The target was ribosome-binding factor A from Legionellales, possibly a single domain of it, with the sequence: MSSSSKRVRRMADLIQREVSLILRQHVVDPRLQQLVITLVEMSPDLKSARILFTVPDAEMVDDVMQALTKASGFMRSQMAKTAELRYVPKLFFQYDAQLLQAERLSNLIDQVAPSAEQ

The starting binder was a 122-residue nanobody with the sequence: QVQLQESGGGLVQAGGSLRLSCAASGTTLPIQLAGWYRQAPGKEREFVATIFLLGTAYYADSVKGRFTISRDNAKNTVYLQMNSLKPEDTAVYYCAVALGLNLDDPGKYDYWGQGTQVTVSS

Predicted complex (target, then binder):
């Protein structure tokens, strides 16, 4: 594993840990307390992070995204206080549609795979 | 690279209706945030409507009650149903989408369409 890959992975782990901590311990909005980070993907230049998340109640995704919008300045301010970060990367929150994509693929397979009577 | 294909524009008489569509290609991920903007000649681009992943929508005051934004997540397509059209609605309509929420600029869209002309005659 190259030193560049190790640095990218280490930064992704740090971002996931720090964002999770902020959401659990510093954000008061209960909509954000249910947010679970599933993956962080760092850009190779370490300037941006894509943060994939789920919520236990999928019907609340729009409310959670609106809460993230409201809390964005606070969350970046809290991230800037982390001694291990020289600067806060651009943060992109994206609903993890893994389950939704799996259900789409399963439905497509069912539609083209005829039943036994065909 | 996400590409947006807008359609449904045209010429219509005042009081008429049009339905705009915006189909996103080049991604299998659902659109997280989408919106419609419009720009009349000599004016700045202005907000029309926005829609979140599950359908929560917001509208400019000038179009509330007349326009409806909607989406089909299976097709990665966003719609704008425009009813009770007025000459003041004449503009180029632009679709904009984001695949994720940008915390540096939460209202920023990642991709923009080329626009479709809507002309409302009196």
């Amino acid at each position: 594993m190259s030193s560049s890959s190790k640095r990218v992975r280490r930064m992704a782990d740090l971002i996931q840990r720090e964002v999770s901590l902020i959401l659990r311990q510093h954000v008061v909005d209960p909509r954000l307390q249910q947010l679970v980070i599933t993956l962080v993907e760092m850009s190779p230049d370490l300037k941006s992070a894509r943060i994939l998340f789920t919520v236990p109640d999928a019907e609340m995704v729009d409310d959670v995204m609106q809460a993230l919008t409201k809390a964005s300045g606070f969350m970046r301010s809290q991230m800037a206080k982390t001694a291990e970060l020289r600067y806060v990367p651009k943060l992109f929150f994206q609903y993890d549609a893994q389950l939704l994509q799996a259900e789409r693929l399963s439905n497509l397979i069912d539609q083209v795979a005829p039943s036994a009577e065909q | 690279q996400v590409q947006l294909q807008e359609s449904g524009g045209g010429l219509v008489q005042a009081g008429g209706s049009l339905r705009l569509s915006c189909a996103a290609s080049g991604t299998t991920l659902p659109i997280q945030l989408a919106g419609w903007y419009r720009q009349a000649p000599g004016k700045e681009r202005e907000f029309v409507a926005t829609i979140f992943l599950l359908g929560t929508a917001y509208y400019a005051d000038s179009v509330k009650g007349r326009f409806t934004i909607s989406r089909d997540n299976a097709k990665n397509t966003v719609y704008l149903q425009m009813n009770s059209l007025k000459p003041e609605d004449t503009a180029v309509y632009y679709c904009a989408v984001a695949l994720g929420l940008n915390l540096d600029d939460p209202g920023k869209y990642d991709y923009w369409g080329q626009g479709t002309q809507v002309t409302v005659s009196s």

The site spanned a helical stretch of the target, from about A58 to R76, and the strand from K90 to Y95. The nanobody's CDR2 gathered around target D62, CDR3 ran along the strand and reached the helical face, and CDR1 lay near the strand's end. Numbering is sequential along each chain and follows no antibody scheme. All complexes were modelled, and every binding outcome is a prediction drawn from them, not a measurement. A script made each candidate by editing the running best, and edits were carried forward only where stated.

The first candidate was L101W/N102F, in CDR3. Binder L101 had rested against target M65 and L68 while pairing its backbone with F93, and N102 had touched F92. Predicted binding was reduced. The tryptophan kept the backbone pairing and gained a hydrogen bond to target T69 but lost L68, while the phenylalanine still met F92. The indole may have fitted less well than leucine, although the edits were not separated.

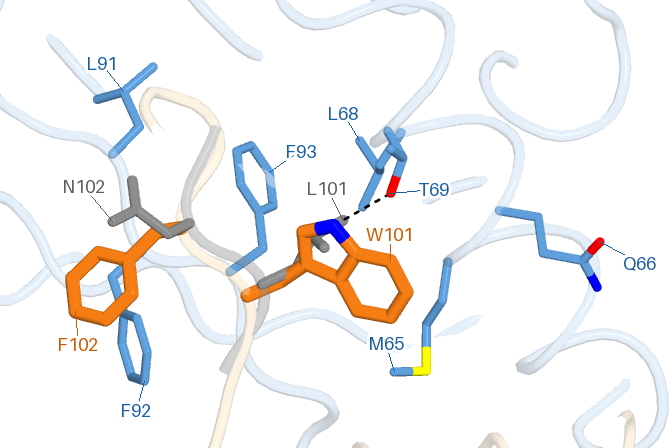
L101W/N102F near target M65, L68, T69, F92 and F93, with old side chains gray, new ones orange and target residues blue. The close-ups each come from a single predicted structure, whose polar contacts are dashed; the text goes by what most predictions agree on, which may be fewer bonds.

In T28L/L103K/D104I, the original T28 had made a backbone hydrogen bond to target Q101. Binder L103 had nestled among target L68, S72, M75, L91 and F93, and D104 had formed a salt bridge with R76. The candidate scored far below the running best and could not be placed reliably. Putting a charge in a largely hydrophobic pocket while removing the adjacent salt bridge was a plausible cause.

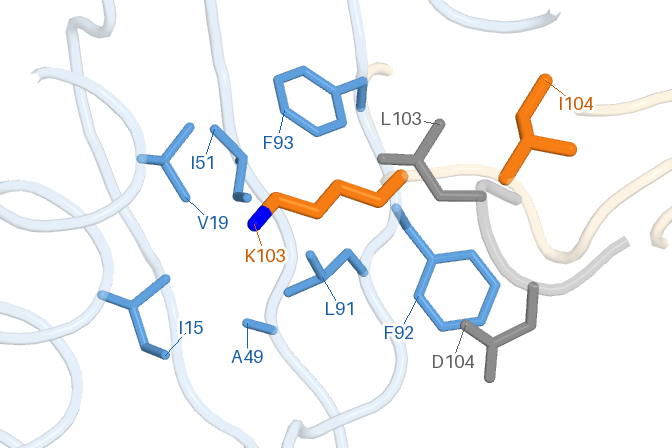
L103K/D104I laid onto the earlier pose, with target I15, V19, I51, L91 and F93.

L54R changed a CDR2 leucine that had touched target E59, V61 and D62. Computed binding was essentially unchanged. The arginine lay against target A58 and D62 and preserved the backbone hydrogen bond to D62, but formed no salt bridge. The backbone seemed to matter more here than the side chain.

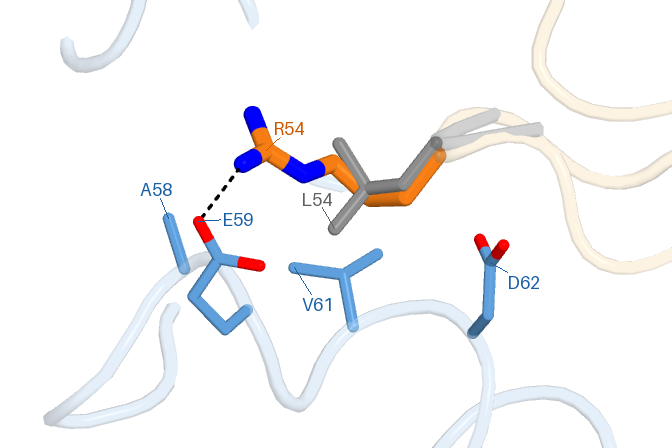
L54R beside target A58, E59, V61 and D62.

L53V/P106W replaced a CDR2 leucine that had contacted target Y95 and a CDR3 proline that had rested on T69. It underperformed in silico. The shorter valine met target V61 and M65 instead of Y95, and the tryptophan stayed on T69. Binder K108 also came near the like-charged target K90, so either lost packing or repulsion could have contributed.

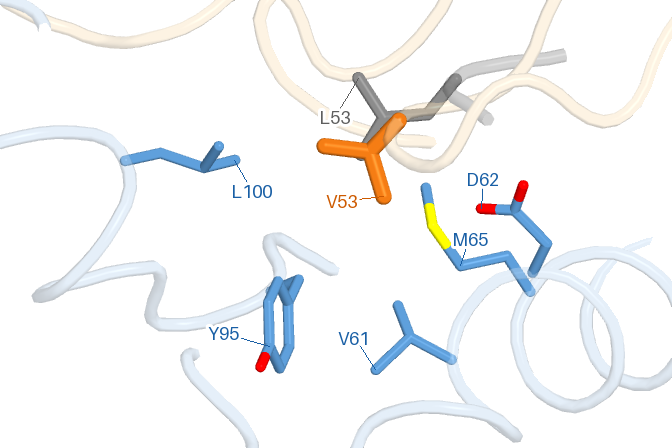
L53V among target V61, D62, M65 and Y95.

G55L/L99Y altered two residues that had bonded through their backbones, G55 to target D62 and L99 to Q94. Computed binding fell sharply, and no dependable pose emerged. A side chain at 55 may have disturbed the CDR2 turn, since glycine permits backbone angles that leucine resists, but the tyrosine's share was unknown.

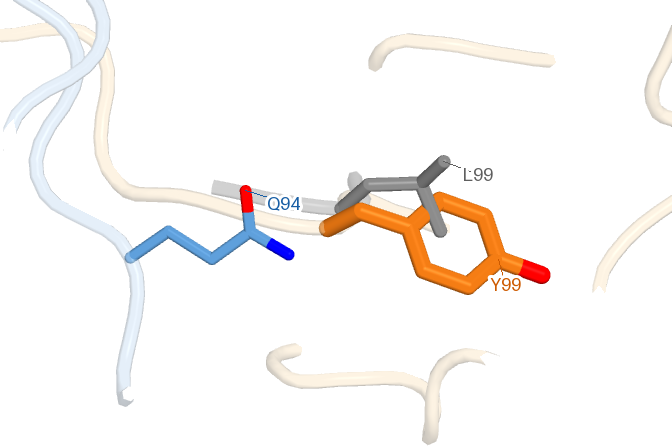
L99Y beside target Q94.

L53D put an acid in place of the leucine that had touched target Y95 and made a backbone hydrogen bond to D62. By the model, this candidate was much less likely to bind, and its position on the target was uncertain. The single edit probably both removed hydrophobic contact and set a negative charge against target D62.

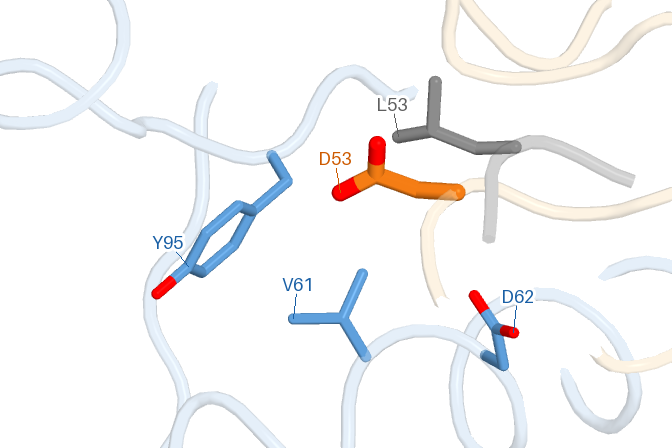
L53D with target V61, D62 and Y95.

Next came L29G/L103Y/P106E. Binder L29 had only grazed target R50, Q94 and Q101, whereas L103 had filled its pocket and P106 had met T69. Predicted binding was greatly reduced. Neither the glycine nor the glutamate held a steady contact. The tyrosine lay against target S72, R76 and L91, losing L68, M75, F93 and the backbone pairing with L91, which suggested that the ring did not fit the pocket.

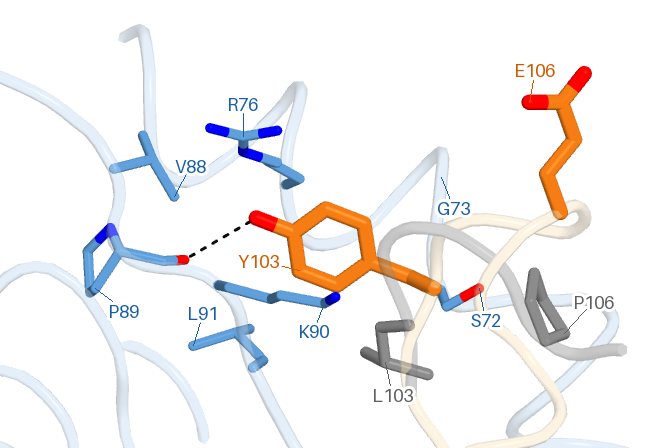
L103Y/P106E near target S72, R76, K90 and L91.

L99Q/L101T/L103N exchanged CDR3 leucines for polar residues. All had made backbone hydrogen bonds to the target strand, and the latter two had also covered nonpolar surface around target M65, L68 and M75. The candidate scored far lower, with no trustworthy pose. Backbone bonding remained chemically possible, so the loss of hydrophobic burial was the likelier explanation.

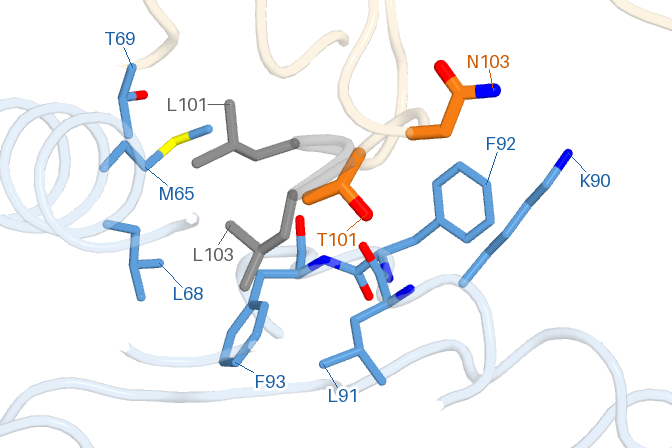
L101T/L103N laid onto the earlier pose, with target M65, L68, L91 and F93.

L54F/Y58N/L103Y changed the leucine beside target E59, V61 and D62, the tyrosine hydrogen-bonded to Q66, and the pocket leucine. It underperformed by a wide margin in silico. The phenylalanine reached target V61 and Y95, but the asparagine scarcely reached Q66. Tyrosine at 103 kept the backbone pairing this time, yet again missed target L68, M75 and F93, making it a likely contributor.

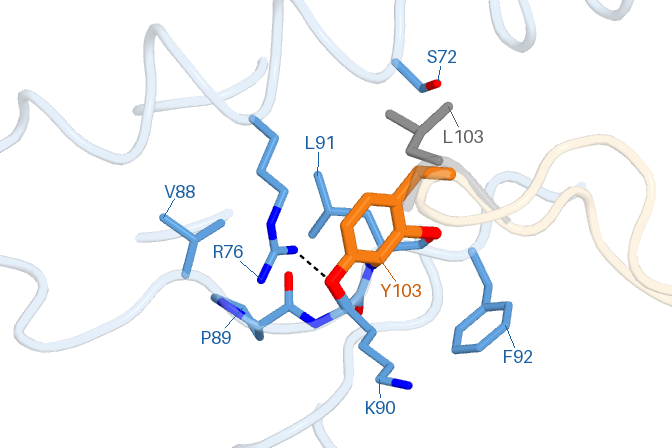
L103Y beside target S72, R76 and L91.

In L54I/G55L/N102V, the first two original residues had made backbone hydrogen bonds to target D62, and N102 had touched F92. Computed binding went down steeply, and the model settled on no clear arrangement. Leucine at 55 was again suspect, though either of the β-branched replacements could have added strain.

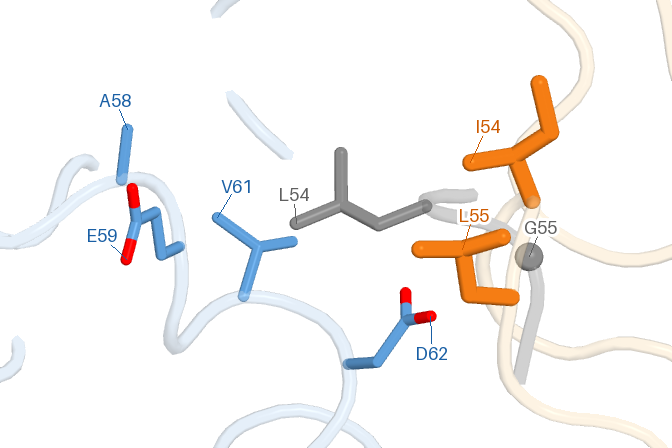
L54I/G55L laid onto the earlier pose, with target A58, E59, V61 and D62.

L54G/N102P/P106G removed side chains that had met target E59, V61 and D62 from position 54, F92 from 102, and T69 from 106. The model rated it much less likely to bind and offered no reliable pose. A proline between the strand-pairing residues 101 and 103 could have distorted CDR3, and losing P106 could have loosened it. No edit could be singled out.

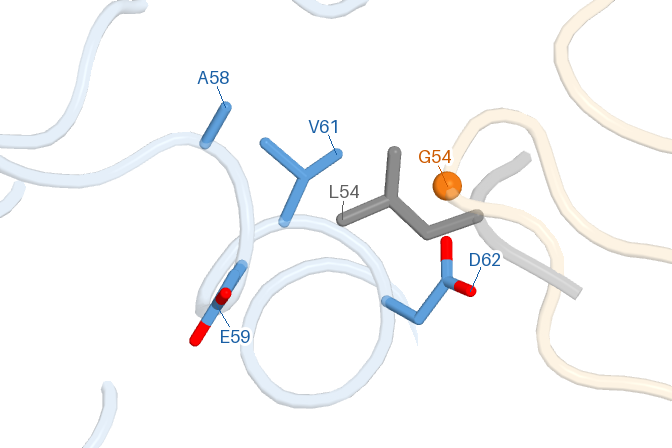
L54G near target A58, E59, V61 and D62.

L53F placed an aromatic ring where leucine had touched target Y95. Predicted binding improved, and the candidate became the running best. The phenylalanine kept the backbone bond to target D62 and contacted M65, Y95 and A97, although binder P30 lost A97. A larger hydrophobic group apparently filled the space between helix and strand more fully, consistent with the results for valine and aspartate.

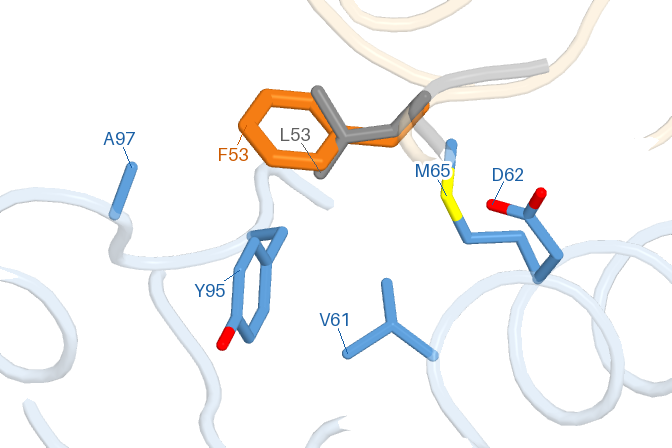
L53F among target V61, D62, M65, Y95 and A97.

T28I/Q32L/G100T followed. By then binder T28 had no steady contact, Q32 touched target Q94 and hydrogen-bonded to the Y95 backbone, and G100 only brushed F92 and F93. The candidate scored above the running best and replaced it. The isoleucine met target L100, the leucine lay against M65 and Y95, and the threonine reached F92. Added nonpolar contact may have outweighed the lost hydrogen bond, but the credit belonged to the set.

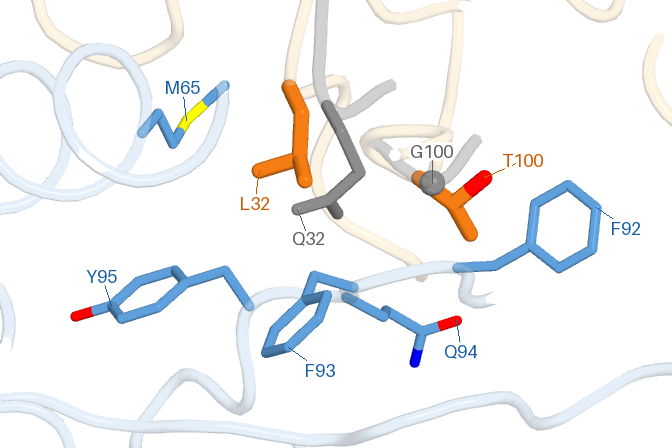
Q32L/G100T with target M65, F92, F93, Q94 and Y95.

L101P changed the leucine that lay on target M65 and L68 and paired with the F93 backbone. Predicted binding was severely reduced, and the binder could not be positioned with confidence. Proline has no amide hydrogen and restricts the chain, so it probably broke the strand pairing as well as giving up leucine's reach.

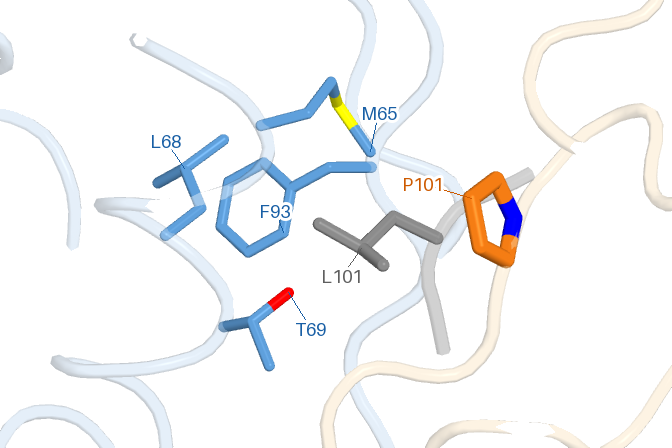
L101P near target M65, L68, T69 and F93.

L101I/N102D/L103G rewrote the segment that had covered target M65, L68, F92 and the pocket around M75. Computed binding went down. Both backbone pairings survived, and the aspartate formed a salt bridge with target K90, but the isoleucine lost L68 and the glycine left the pocket empty. The new charge pair apparently could not make up for the missing packing.

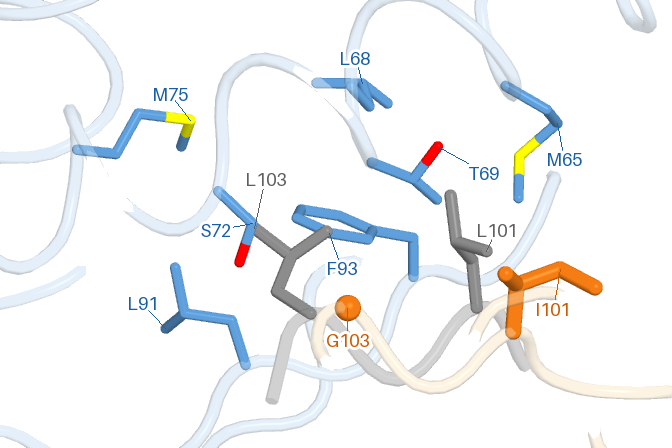
L101I/L103G with target M65, L68, S72, M75, L91 and F93.

G55L on its own replaced the glycine whose backbone had bonded to target D62. It underperformed the running best in silico. The leucine held no steady contact, the bond disappeared, and CDR1 lost contacts with target Q94 and L100. This supported a need for glycine in the turn, although the drop was smaller than in the earlier combinations, which had a different parent.

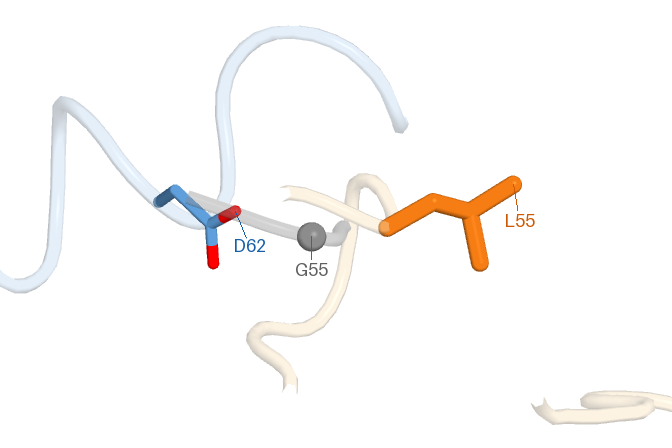
G55L beside target D62.

F52L/L54G shortened two CDR2 side chains. Binder F52 had touched target D62, M65 and Q66, and L54 had touched E59, V61 and D62. The model judged this candidate more likely to bind, and it became the running best. The new leucine touched only D62, and the glycine kept its backbone bond. The reduced contacts did not explain the gain, though a less crowded turn was one possibility. The result also suggested that the earlier L54G combination had suffered mainly from its CDR3 edits.

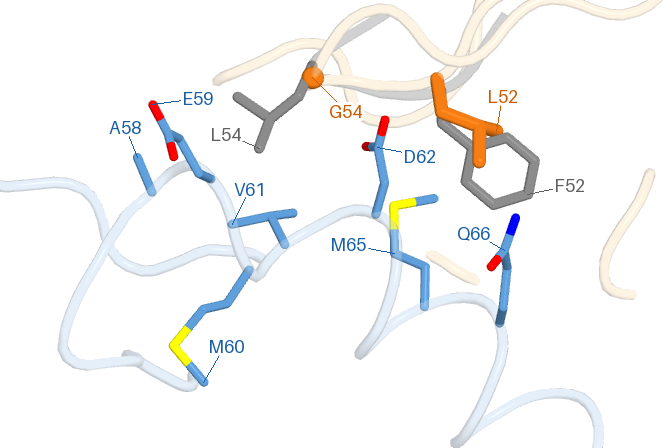
F52L/L54G near target E59, V61, D62, M65 and Q66.

F53L/T100G restored two starting residues. Binder F53 had been lying against target V61 and Y95, and T100 against F92 and Q94. The candidate scored below the running best. Leucine kept the same partners as phenylalanine, while glycine made only glancing contact with the strand. Both reversions plausibly reduced the buried surface, but their effects were not separated.

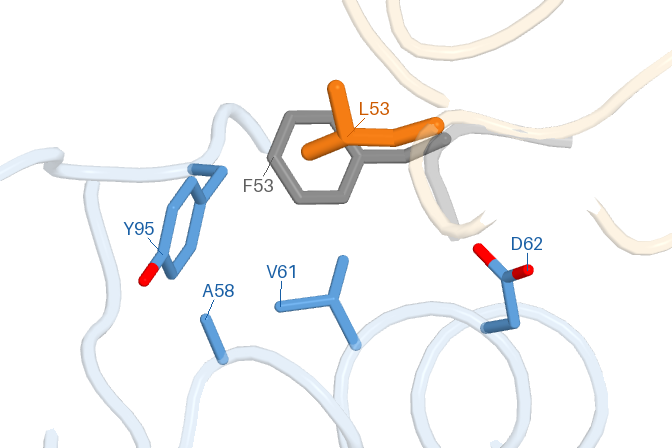
F53L with target A58, V61, D62 and Y95.

The best design overall carried T28I/Q32L/F52L/L53F/L54G/G100T. Its predicted binding was far better than that of the start, and its interface was modelled with confidence. Its sequence was: QVQLQESGGGLVQAGGSLRLSCAASGTILPILLAGWYRQAPGKEREFVATILFGGTAYYADSVKGRFTISRDNAKNTVYLQMNSLKPEDTAVYYCAVALTLNLDDPGKYDYWGQGTQVTVSS

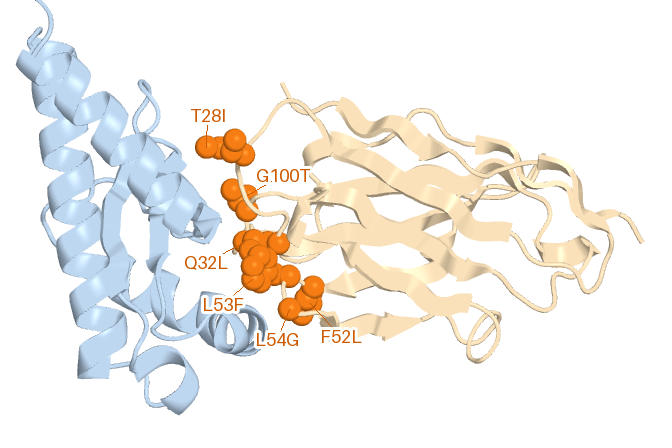
The final complex, with the target pale blue, the binder pale orange and side chains that differ from the start as orange spheres.

Taken together, the predictions favored a CDR3 that paired with the target strand and anchored itself with hydrophobic side chains of moderate size. Binder L101 paired with target F93 and covered M65 and L68, while L103 paired with L91 and filled the pocket lined by L68, S72, M75 and F93. Every candidate that replaced either leucine scored lower, though most carried other edits too. The favored design also retained the salt bridge from binder D104 to target R76 and the contact from P106 to T69.

In CDR2, the predictions favored backbone hydrogen bonds from positions 53 to 56 converging on target D62, with a large hydrophobic ring at 53 and glycine at 55. Position 54 was permissive, and its glycine was favored together with leucine at 52. Nonpolar contact from binder L32 to target M65, and from T100 to F92, was favored as part of a set with I28, which had no clear contact in the final model. The edits to avoid, by these predictions, were an acid at 53, a bulky side chain at 55, proline in the strand-pairing segment, and polar, charged or oversized residues at 101 and 103.